# Recognizing a charged site on Adineta phosphoglycerate mutase

A site that mixes charged and aromatic groups poses two problems: a binder must cover the nonpolar surfaces, and it must compensate polar groups for the water it displaces. This site on phosphoglycerate mutase from Adineta presented carboxylates and basic side chains alongside tryptophan, tyrosine and proline rings.

Target sequence: MEVYLLRHAESEYNVDPVNNDFIDCSITSNGQQQAATLNVSQHSFDLILCSPLRRCRQTVDYSSLLQLSSNTKFEICYLLREQIKVKCDLLEGEQTDILIEESDESIEKRINELNEYLKTLKSTNFPNYKKILLVSHADFLWNLTSHKIENEKFGTWLNNCELIYWKTF

Starting minibinder, 73 residues: MRGFSFSSSGPRSREELRAFVDFVMRRGRREDREALRSAKSPLEPIREAAYERLEREFGLSEEEIKYAAALAH

All structures, and all gains, losses and ties in binding, were computed rather than measured. Each trial altered the reference, meaning the best design up to that point. Replacements were always in the binder, and target residues are identified as such.

## Trial 1: L71->R

L71, in helix 4, made a backbone hydrogen bond to target R7. In the L71->R variant, the binder's predicted hold was far weaker, and leucine stayed. No reliable pose emerged, but a positive charge near target R7 may have been unfavorable.

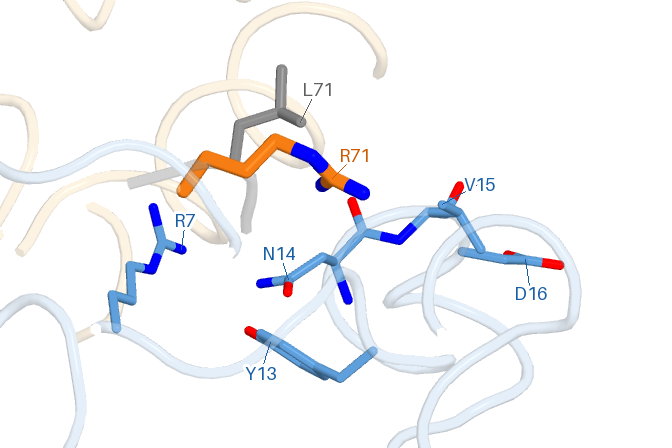
L71->R overlaid on the earlier pose, with the old side chain gray, the new one orange and target R7, Y13 and N14 blue. Throughout, dashed lines are the polar contacts of just the one model drawn; a bond that most other predictions lack is treated as absent in the text.

## Trial 2: R26->K

R26, in helix 1, lay against target W157, hydrogen-bonded to its backbone and formed a salt bridge with target E162. With R26->K, computed binding remained about level with the reference, which was retained. Lysine lost the hydrogen bond but preserved the packing and salt bridge, suggesting that this bond was dispensable.

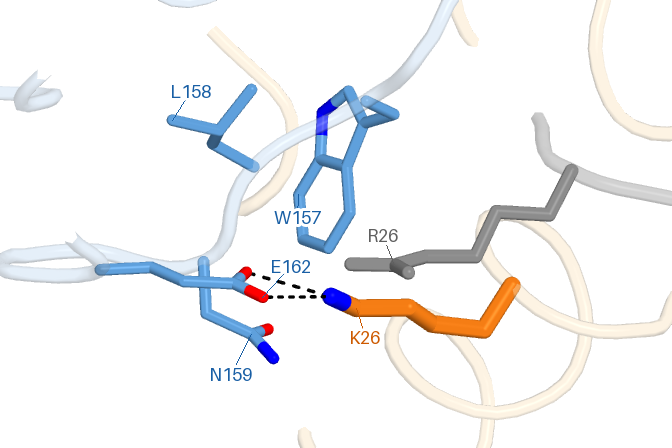
R26->K beside target W157 and E162.

## Trial 3: H73->Q

The terminal H73 touched target Y13, E82, K85 and D89, and hydrogen-bonded to target D89 and D139. Versus the reference, H73->Q was predicted to be the weaker binder and was discarded. Its placement was uncertain. Glutamine perhaps could not reproduce the geometry with which the ring bridged two carboxylates.

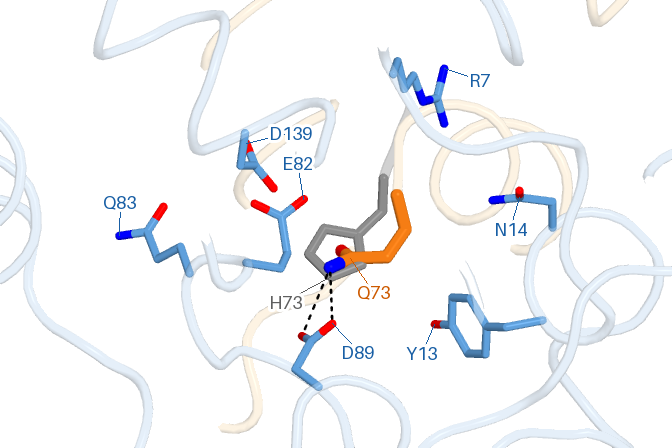
H73->Q among target Y13, E82, D89 and D139.

## Trial 4: A70->Y

A70, in helix 4, nestled against target Y13, N14 and P17, with a backbone hydrogen bond to that asparagine. The A70->Y variant was expected to bind far worse and was dropped. No dependable pose was found; a phenol ring probably exceeded the space available to a methyl group.

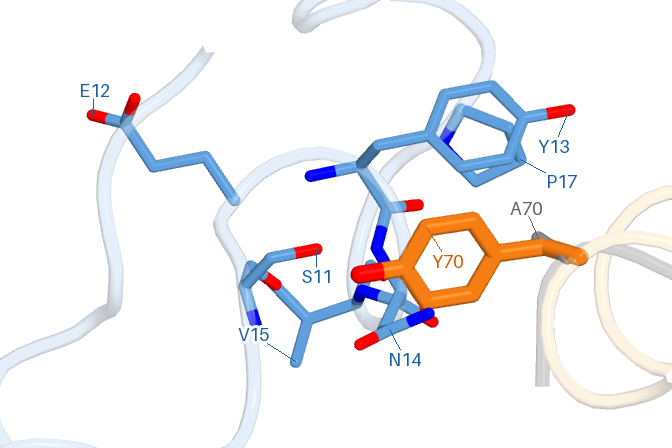
A70->Y overlaid on the earlier pose near target Y13, N14 and P17.

## Trial 5: L71->W

L71 had engaged target R7 through its backbone alone. In the L71->W variant, the modelled hold was stronger, and this design became the reference. Tryptophan kept the backbone bond, while binder R14 stopped packing against target V15. These contacts did not explain the gain.

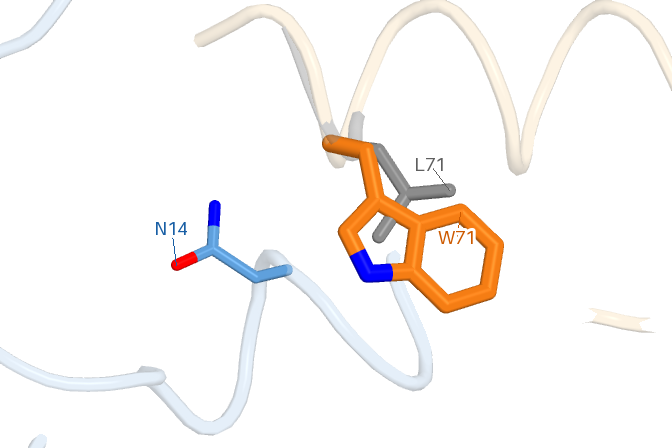
L71->W next to target N14.

## Trial 6: H73->R

H73 still linked target D89 and D139. With H73->R, predicted binding deteriorated sharply relative to the reference, so histidine remained. The variant could not be placed reliably. Although arginine's charge suited the acidic neighbors, its length presumably did not fit among them.

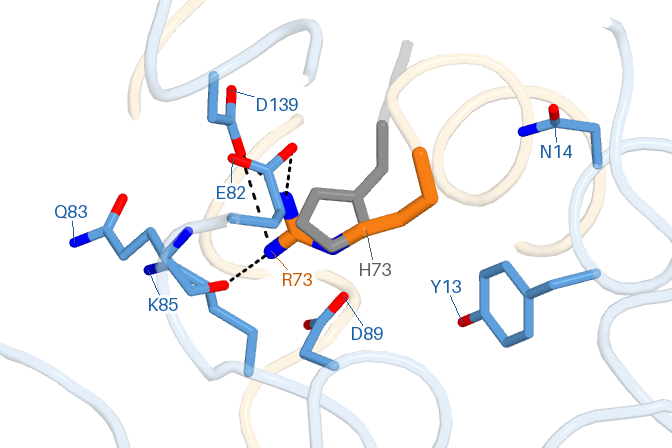
H73->R among target E82, K85, D89 and D139.

## Trial 7: D22->E

D22, in helix 1, rested against target W157. Versus the reference, D22->E was computed to be the stronger binder and was carried forward with W71. Glutamate touched the same tryptophan, and binder R30 gained a salt bridge to target E152. The extra methylene may therefore have helped indirectly, through a small shift in the interface.

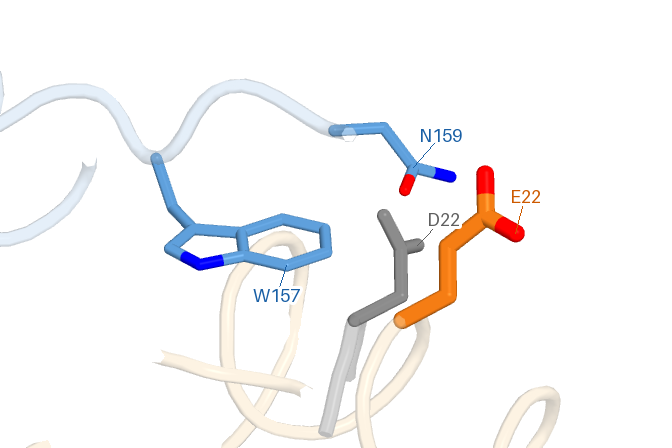
D22->E beside target W157 and N159.

## Trial 8: A70->L

A70 sat against target Y13, N14 and P17. The A70->L variant was predicted to bind far worse and was set aside. It yielded no trustworthy pose. Since an aliphatic side chain fared as poorly as an aromatic one, bulk seemed the likely cause.

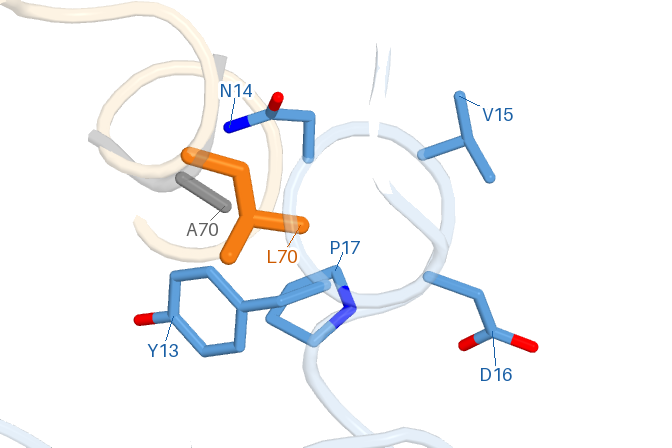
A70->L overlaid on the earlier pose near target Y13, N14 and P17.

## Trial 9: M25->F and H73->N

M25, in helix 1, contacted target W157, while H73 bonded to target D89 and D139. With M25->F and H73->N together, the predicted hold was essentially unchanged, and neither was adopted.

F25 reached both W142 and W157 of the target. N73 touched target Y13, hydrogen-bonded to target R55 and D89, and made backbone bonds to target R7 and N14, but lost target D139. Elsewhere, binder R37 gained a salt bridge to target D104, binder K40 no longer crowded the charge of target K85, and binder A72 exchanged its bond to target W157 for packing. Gains may have offset losses, but the two replacements could not be judged separately.

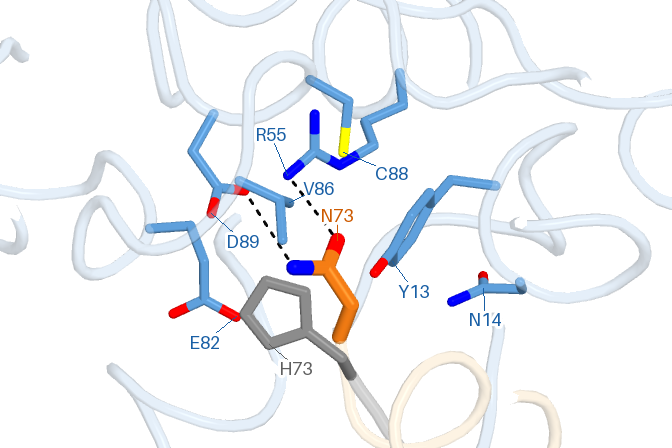
H73->N among target Y13, N14, R55 and D89.

## Trial 10: A70->M

The methyl of A70 faced target Y13, N14 and P17. With A70->M, computed binding fell far below that of the reference, which stood. Again the pose was unresolved. Even a flexible, unbranched side chain appeared too large here.

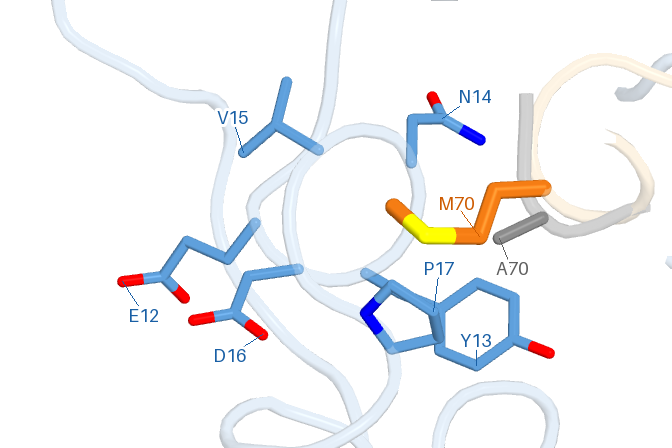
A70->M overlaid on the earlier pose near target Y13, N14 and P17.

## Trial 11: R14->F

In the reference, R14 of helix 1 hydrogen-bonded to the backbone of target V15. R14->F was predicted to be much the weaker binder and was not kept. Its contacts could not be established, but phenylalanine lacks both arginine's charge and its side-chain donors, and either loss might have mattered.

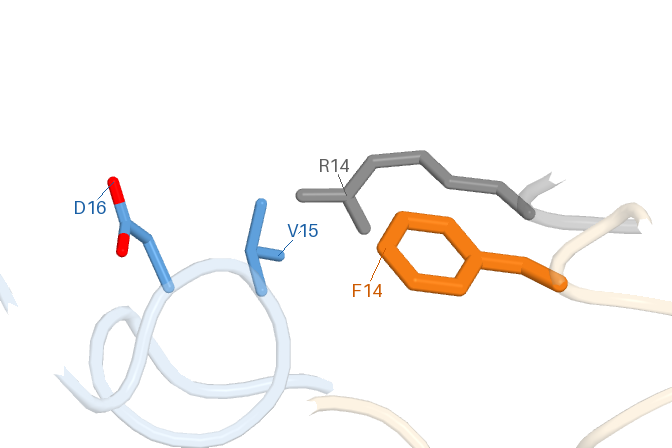
R14->F beside target V15 and D16.

## Trial 12: H73->R

H73->R was repeated with E22 now present, again removing the histidine between target D89 and D139. The variant was expected to bind far worse, and the reference stayed. Once more no credible pose appeared, consistent with a poor fit for arginine.

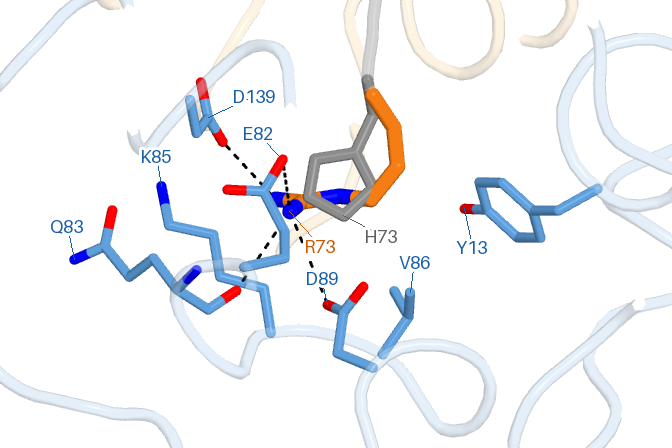
H73->R near target E82, K85, D89 and D139.

## Trial 13: R14->F and A72->Y

R14 bonded to the backbone of target V15, and A72, in helix 4, used its own backbone to bond to target W157. With R14->F and A72->Y, the modelled hold was far weaker, and both were discarded. The pose was indeterminate. Because R14->F alone had caused a large predicted loss, the tyrosine's share remained unknown.

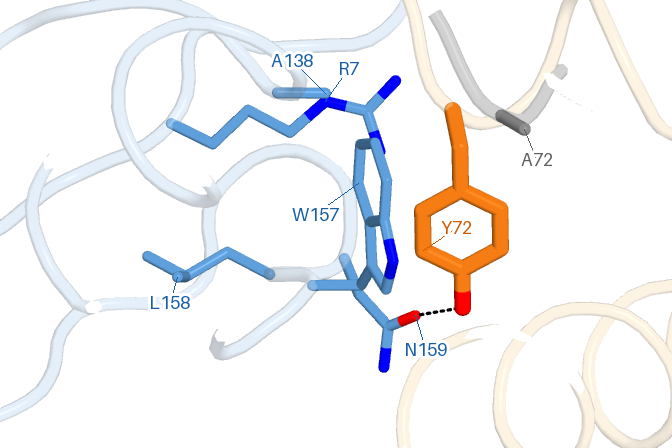
A72->Y near target R7, A138 and W157.

## Trial 14: K40->L and K66->L

K40, in a loop, formed a salt bridge with target D139 but pressed against the like-charged target K85. K66, in helix 4, touched target P17 and V18. With K40->L and K66->L, predicted binding improved, and both entered the reference.

L40 lay against target K85 and V86, and L66 against target P17. Binder W71 gained contact with target N159, while binder H73 added a hydrogen bond to target E82 and lost contact with target Y13. Relief of charge repulsion and new nonpolar packing plausibly outweighed the lost salt bridge, although neither leucine was tested alone.

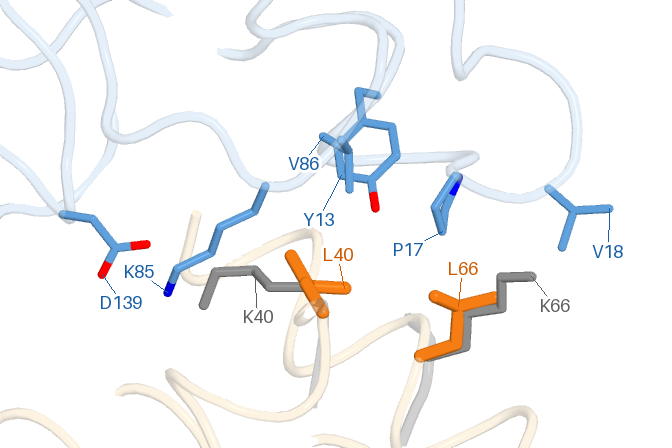
K40->L and K66->L with target P17, V18, K85, V86 and D139.

## Trial 15: A72->W

A72 met target W157 through a backbone hydrogen bond. Versus the reference, A72->W was computed to be by far the weaker binder, so alanine stayed. Tryptophan kept that bond, added a backbone bond to target R7 and touched target D139 and W157. However, binder R26 lost its packing against target W157, and binder H73 its bond to target E82. The indole may have gained its contacts by disturbing more valuable ones.

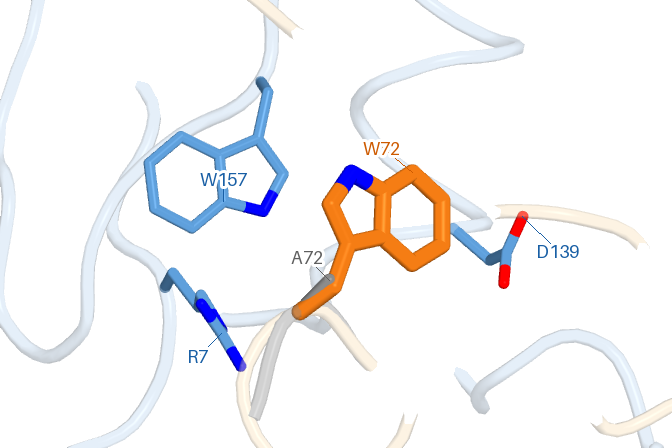
A72->W among target R7, D139 and W157.

## Trial 16: H73->D

H73 now hydrogen-bonded to target E82, D89 and D139. The H73->D variant was predicted to bind worse and was rejected. Aspartate lost those bonds and placed a negative charge near the same carboxylates, making repulsion the likely explanation.

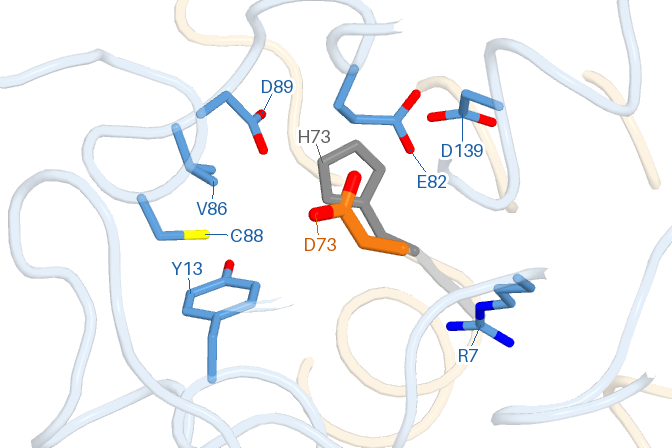
H73->D among target E82, D89 and D139.

## The resulting design

The best design came from trial 14 and carried D22->E, K40->L, K66->L and L71->W. Its predicted binding was far better than that of the starting design, and its interface was modelled with confidence.

Final sequence: MRGFSFSSSGPRSREELRAFVEFVMRRGRREDREALRSALSPLEPIREAAYERLEREFGLSEEEILYAAAWAH

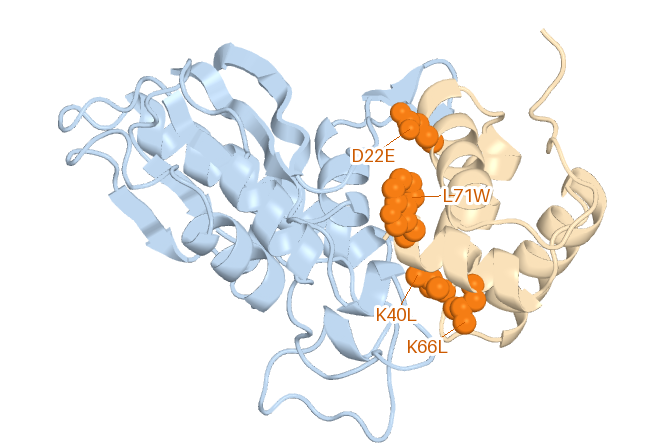
The whole final complex, with the target pale blue, the binder pale orange and side chains that differ from the start as orange spheres.

## What this target wants

The predictions favored a closely fitted binder C-terminus: alanine at 70 against target Y13 and P17, tryptophan at 71 against target N14, W157 and N159, alanine at 72, and histidine at 73 among the target's carboxylates. Asparagine at 73 broke even, but was tested only alongside F25.

In helix 1, binder V21, E22, M25 and R26 covered target W157. Glutamate was preferred to aspartate at 22, and either arginine or lysine at 26 paired with target E162. Leucines at 40 and 66 were favored as a pair. Binder R18 and R37 supplied salt bridges to target E10 and D139, respectively, though neither was varied.

The predictions disfavored bulky side chains at 70, tryptophan at 72, arginine at 71, phenylalanine at 14, and arginine, glutamine or aspartate at 73. Complementary charge and added contacts did not appear to compensate for a side chain that fitted poorly.